# Swapping residues on a nanobody against a CoA-binding protein

The target is a CoA-binding protein.

Target sequence: MIMKFISTADSHLSSKNIAVAGVSKDLAKFGGKVFKNLKKRGYNVYPVNPKIEIFEGQKCFANIKDLPEDVELLVCVTPPSITEKLVKEAVDKGIKQIWLQPGAESQRAIELCEENEVSVLFNTCIMMNF

Starting nanobody, numbered sequentially along the chain: QVQLQESGGGLVQAGESLRLSCAASGGISSIKVMGWFRQAPGKEREFVASITRRGYANYAMDFVKGRFTISRDNSKNTLYLQMNSLKPEDTAVYYCAAADNYLRLNRPEGWDYWGQGTQVTVSS

Modelled complex:
Amino acid sequence: MIMKFISTADSHLSSKNIAVAGVSKDLAKFGGKVFKNLKKRGYNVYPVNPKIEIFEGQKCFANIKDLPEDVELLVCVTPPSITEKLVKEAVDKGIKQIWLQPGAESQRAIELCEENEVSVLFNTCIMMNF
Amino acid sequence: QVQLQESGGGLVQAGESLRLSCAASGGISSIKVMGWFRQAPGKEREFVASITRRGYANYAMDFVKGRFTISRDNSKNTLYLQMNSLKPEDTAVYYCAAADNYLRLNRPEGWDYWGQGTQVTVSS
Repeated sequence: MIMKFISTADSHLSSKNIAVAGVSKDLAKFGGKVFKNLKKRGYNVYPVNPKIEIFEGQKCFANIKDLPEDVELLVCVTPPSITEKLVKEAVDKGIKQIWLQPGAESQRAIELCEENEVSVLFNTCIMMNF
Repeated sequence: QVQLQESGGGLVQAGESLRLSCAASGGISSIKVMGWFRQAPGKEREFVASITRRGYANYAMDFVKGRFTISRDNSKNTLYLQMNSLKPEDTAVYYCAAADNYLRLNRPEGWDYWGQGTQVTVSS
């Protein structure tokens, strides 16, 4: 009805091509859980971690610049200082939607998103927004 | 000093709608995020929704998604909460809040400024 009331989460989750940064071989950690959850839901998901070459049987990207151009949403499951670097790279690449998982939030990263008109979500878990 | 004043609370029937407003005044240039919390009788104050200056909104996951809409008018320094399909469980004092930061805003401790609250009562 009124277009201005569409939630930011709904916009992010309408994406098809998602990158998840901070995937980990430690199955107890959330990076891998987020990756697997999104794949199970039917998204096309690209894993990002510079320390991993292959994750869950697919190429793991070392950085944001090498991601396919069709990536619409970046999900960060990384420590705040790493998140800042990834967000800067994502803004430079033209990614317009960024989701910072709980624990990944950086004040400066969110400021960069606001300054560059990048739709940012934080303080909420993507897996709980379905 | 930032001051927040809520209005628009009241008594309504289940299934009806209310719109809450919160006027912000004072030293508001530092405010990064505005939001709503609520406190039901016998419960702790809980996060309802937040919105950044650019309009990026976050909602509490379990009880408000799809029924509540947060918005802000930066030209009037006013925050809104549109509450649709109200249920008796939504009965609470609703608080406007503002923060000079972006961290831990799903918790009351992350917020710097608070209004006095407005009562919303939903009868069955």

All structures and binding effects here are computed predictions, not experimental findings.

## 1. Y59F and L103G

Variant Y59F/L103G behaves as a severely compromised binder in the prediction. In the starting nanobody, Y59 of CDR2 rests against target S7, and L103 of CDR3 against target E105. The swaps remove a hydroxyl and an entire side chain, respectively. No reliable complex emerges, so we cannot tell which loss matters.

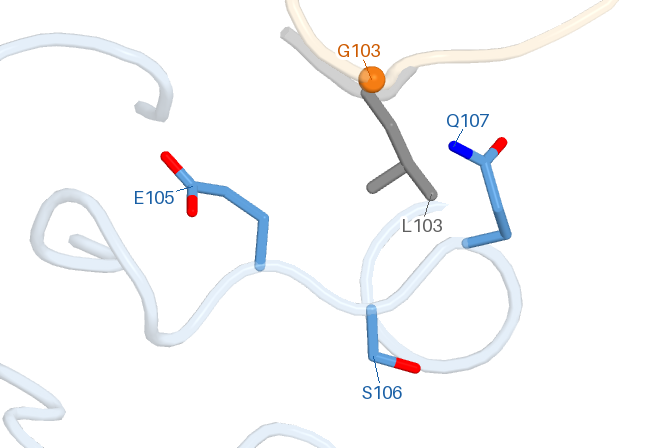
L103G near target E105, S106 and Q107, with the old side chain gray, the new one orange and target residues blue. Only one of the repeated predictions is pictured each time, with dashes for its possible hydrogen bonds; some don't hold up in repeat predictions, and the text doesn't count them.

## 2. R53S and A57V

This CDR2 mutant is classified as strongly reducing predicted affinity. Binder R53 only grazes target E114, while binder A57 hydrogen-bonds through its backbone to target T8. Losing a positive charge near a glutamate could hurt, as could crowding that bond, but the uncertain pose cannot distinguish the two.

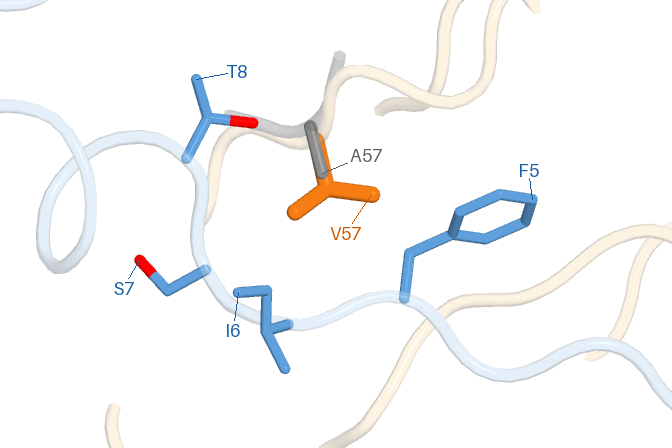
A57V beside target F5, I6, S7 and T8.

## 3. Y102W

For Y102W, the predicted outcome is a large loss of affinity. Binder Y102 in CDR3 lies against the target's helical Q107, I110, E111 and E114, reaches F122, and makes a backbone hydrogen bond to Q107. Tryptophan leaves no dependable pose, suggesting that its larger ring system does not fit this site.

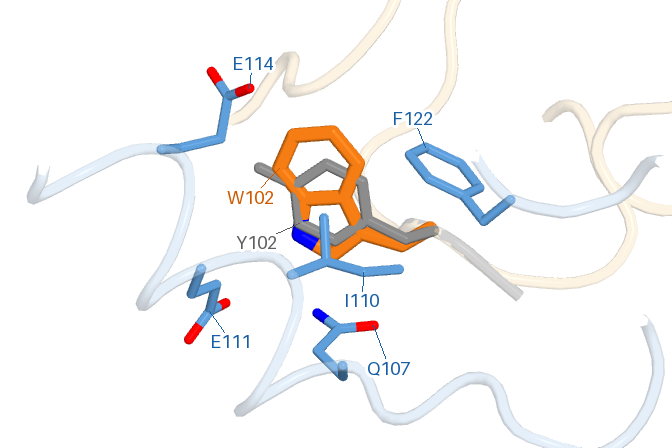
Y102W among target Q107, I110, E111, E114 and F122.

## 4. Y56M

The Y56M variant's engagement with the target likely fades. The CDR2 tyrosine spans target E114, V118 and S119, whereas methionine keeps only S119. Binder R54 also loses its backbone hydrogen bond to E114 and its salt bridge with target E117. The flat ring probably both covers this surface and steadies the neighbouring loop.

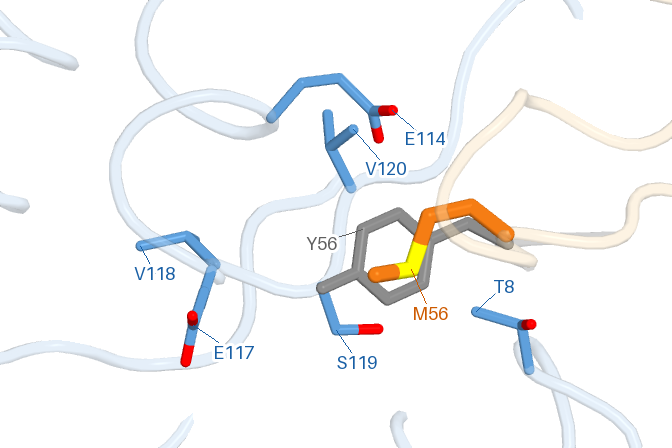
Y56M with target T8, E114 and E117 through V120.

## 5. R54E and Y56L

If R54E and Y56L go ahead, the working design is expected to remain by far the better binder. Binder R54 hydrogen-bonds with target E114 and pairs with E117, so a glutamate here plausibly meets repulsion. Leucine simultaneously removes the ring at binder position 56. No credible pose remains to apportion the damage.

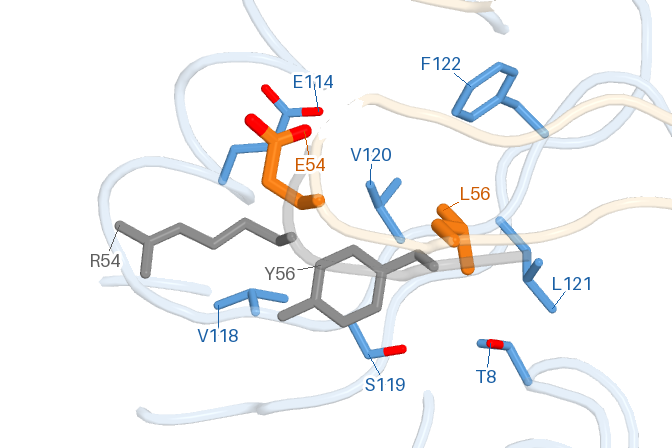
R54E and Y56L with target T8, E114 and V118 through F122.

## 6. R53S and N106G

Variant R53S/N106G is modelled as a badly compromised binder, with no settled pose. Binder R53 again gives up its charge near target E114, and glycine removes the CDR3 side chain that leans on target N123. Both candidates containing R53S fare poorly, but neither tests it alone.

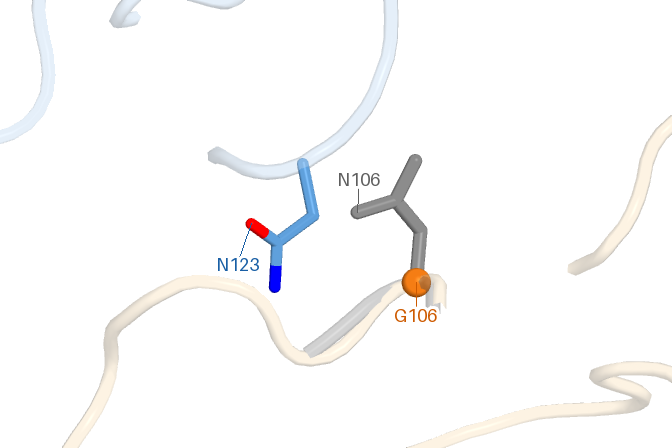
N106G next to target N123.

## 7. G55A and L105F

This mutant falls in the strongly affinity-reducing class, as computed. Binder G55 in CDR2 just brushes target T8, and L105 in CDR3 makes a backbone hydrogen bond to target N123. Alanine restricts backbone angles and phenylalanine adds bulk, so either might distort its loop. The placement is too uncertain to say.

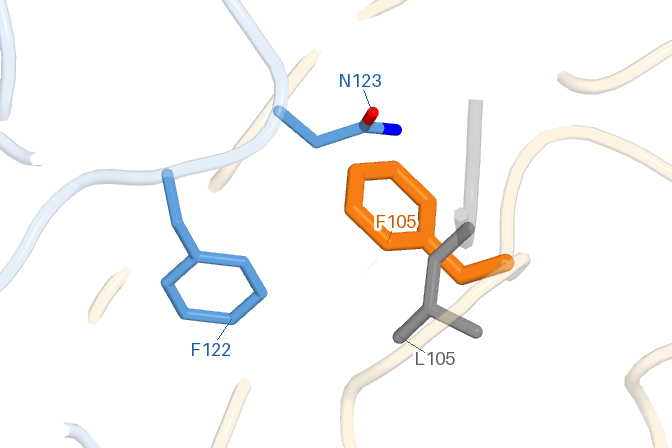
L105F near target F122 and N123.

## 8. R54N and G55D

The prediction for R54N with G55D is a steep loss of affinity, again without a trustworthy pose. Asparagine cannot reproduce binder R54's salt bridge with target E117, and aspartate replaces the adjacent flexible glycine. Together they make CDR2 more negative, which probably suits the target's acidic patch poorly.

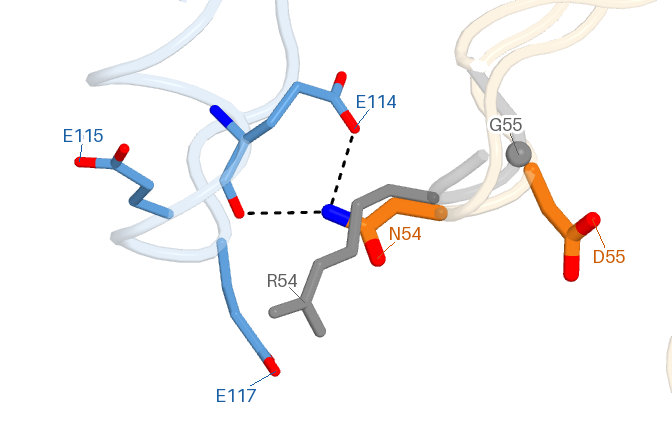
R54N and G55D by target E114, E115 and E117.

## 9. Y59L and N101H

This variant's engagement with the target likely intensifies. Binder L59 touches target S7 as tyrosine did, and H101 in CDR3 skims target Q107 as asparagine did, so their own contacts do not explain the gain. Nearby, binder A57 adds a backbone-to-backbone hydrogen bond with target T8. Neither swap can take sole credit, and both enter the working design.

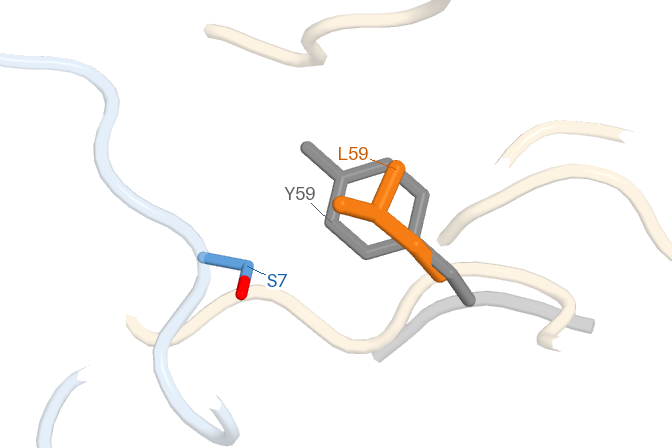
Y59L beside target S7.

## 10. N58D and L105Y

Should N58D and L105Y go ahead, the working design is predicted to stay far ahead. Aspartate puts a charge where binder N58 of CDR2 meets target T124. Tyrosine puts a ring at binder position 105, whose backbone bonds to target N123. No convincing complex forms, echoing the L105F candidate, although both aromatics came with a second swap.

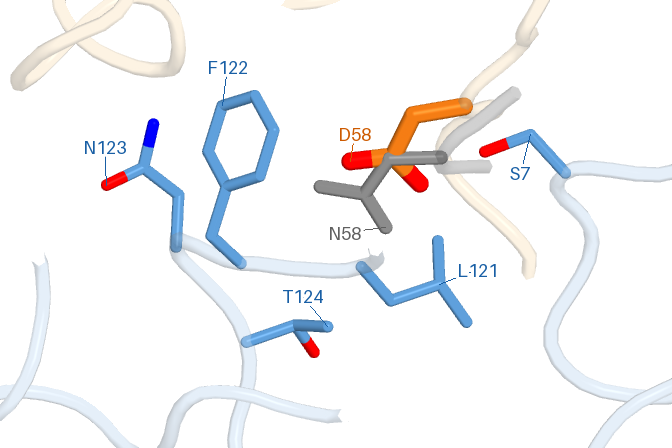
N58D with target S7 and L121 through T124.

## 11. A57V and L103F

Variant A57V/L103F behaves as a weaker binder in the model. Binder F103 still touches target E105, but V57 trades alanine's hydrogen bonds with target T8 for contact with V120 and F122. The binder appears to shift: its K32 gains a salt bridge with target E111, while its N58, L59 and M61 lose contact with target T124, S7 and N129, respectively. The new contacts evidently do not repay the losses.

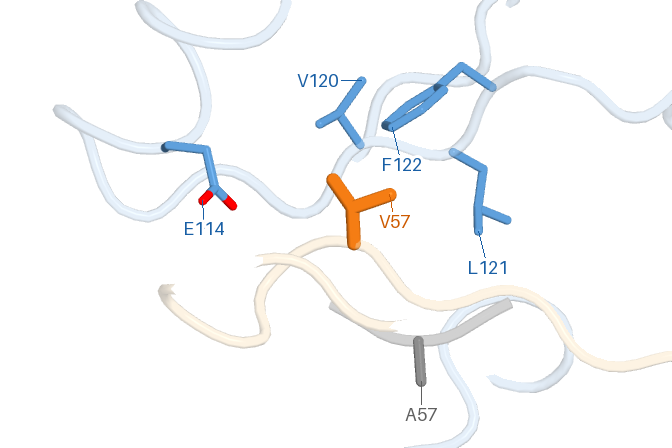
A57V with target E114, V120, L121 and F122, the old binder laid onto the new pose.

## 12. A57T

Mutant A57T is classified as affinity-enhancing in the prediction. Binder T57 keeps a backbone hydrogen bond to target T8, though the backbone-to-backbone one goes, and its hydroxyl bonds to both the backbone and side chain of T8. Threonine is about the size of valine, so the hydroxyl probably makes the difference, bearing in mind that valine was never tested alone. T57 joins the working design.

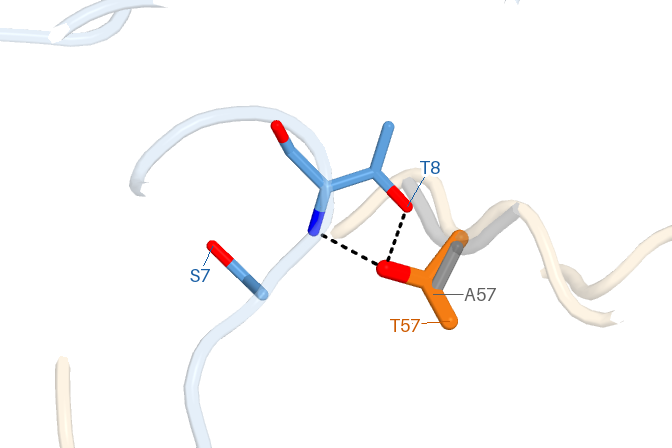
A57T beside target S7 and T8.

## 13. I51L and L59Y

For I51L with L59Y, the predicted outcome is a gain of affinity. In CDR2, binder I51 had no stable contact, but leucine reaches target F5, a natural hydrophobic partner. The restored Y59 only grazes target S7. In the binder's framework, R72 takes over from T69 against F5 and pairs its backbone with that of target M3, while M61 meets target M128. The contacts point toward L51, without isolating it. Both swaps are kept.

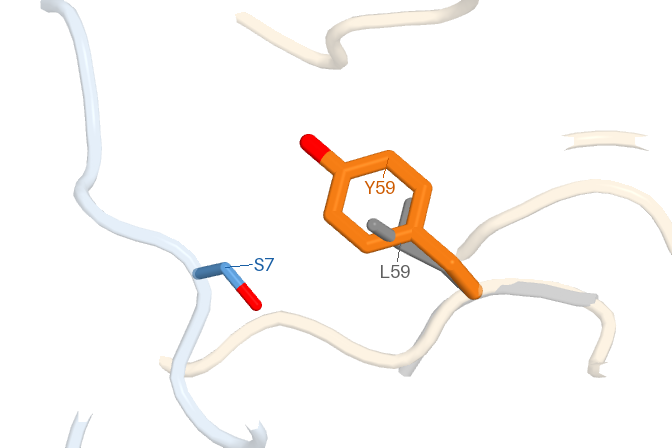
L59Y next to target S7.

## 14. R54H

The R54H variant's hold on the target likely weakens. Histidine still touches target E114 but loses arginine's hydrogen bonds there and its salt bridge with E117. Binder T52 loses its bond to E114, and Y56 slips off E114 and V118, although Y102 gains a bond to E114. Shorter and mostly uncharged, histidine seems unable to hold this network together.

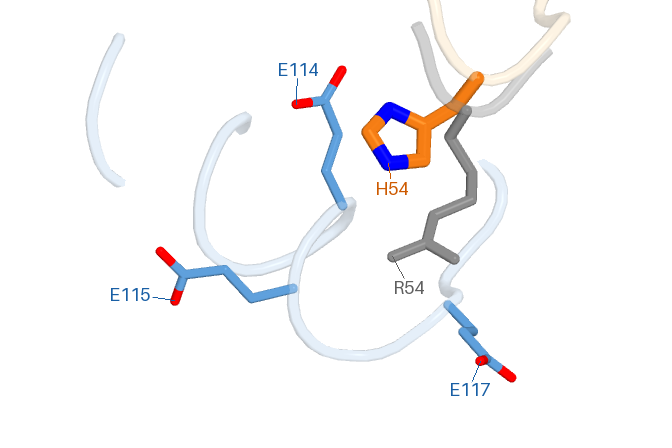
R54H by target E114, E115 and E117.

## 15. L51V and R53H

With L51V and R53H in place, the working design is expected to be much the better binder. The shorter binder V51 no longer reaches target F5, while H53 stays marginal to target E114. Binder R54 loses its backbone bond to E114 and its packing against E117, and Y102 again gains a bond to E114. Hydrophobic contact and positive charge go together, so either may be responsible.

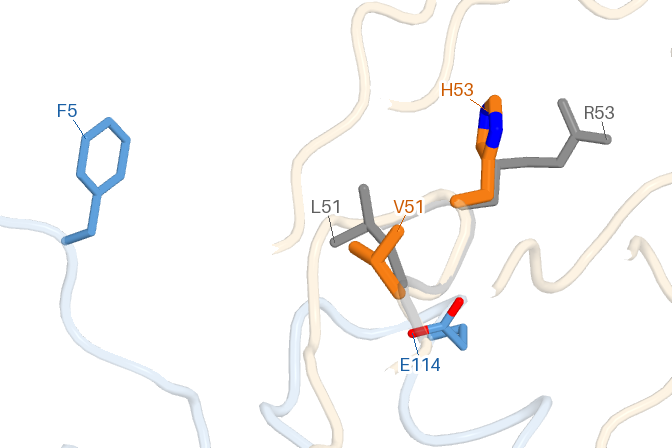
L51V and R53H with target F5 and E114.

## 16. T52A

Variant T52A is modelled as a greatly compromised binder. Binder T52 in CDR2 hydrogen-bonds to target E114 and nestles against E114 and F122, whereas alanine holds no lasting contact. Binder R54 and Y56 each lose an interaction with E114, and framework D73 loses its bond to target M1. A new bond from binder Y102 to E114 does not compensate. This small threonine appears to anchor much of the interface.

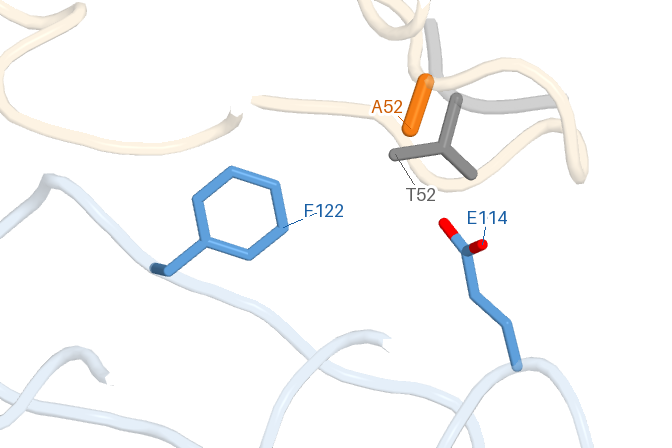
T52A near target E114 and F122.

## What the predictions favor

The best design is candidate 13, which differs from the start by I51L, A57T and N101H. Its interface is confidently modelled, and it is predicted to bind far better than the starting nanobody.

Final sequence: QVQLQESGGGLVQAGESLRLSCAASGGISSIKVMGWFRQAPGKEREFVASLTRRGYTNYAMDFVKGRFTISRDNSKNTLYLQMNSLKPEDTAVYYCAAADHYLRLNRPEGWDYWGQGTQVTVSS

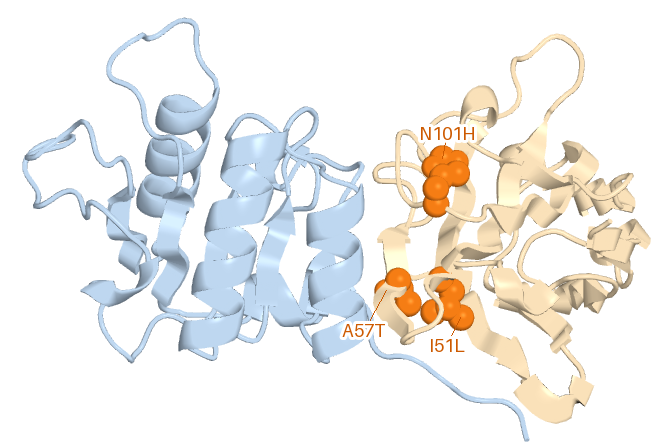
The final complex, with the target pale blue, the binder pale orange and side chains that differ from the start as orange spheres.

The predictions favor a binder organized around target E114. That means a small hydroxyl-bearing residue at binder position 52, a long positive side chain at 54 that also reaches target E117, and tyrosines at 56 and 102 to cover the surrounding surface. Near the target's N-terminus, they favor threonine at binder position 57 to hydrogen-bond with T8. They also support, less directly, leucine at 51 against F5, alongside framework contacts from R72, D73 and Y80. Binder position 59 accepts leucine or tyrosine, and the contribution of H101 is unresolved.

The clearest swaps to avoid are those tested alone: T52A, R54H, Y56M and Y102W. Paired swaps add tentative warnings against making CDR2 more negative, replacing binder R53 or G55, placing valine at 51 or 57, putting aromatics at 105, or introducing glycine where CDR3 side chains meet the target.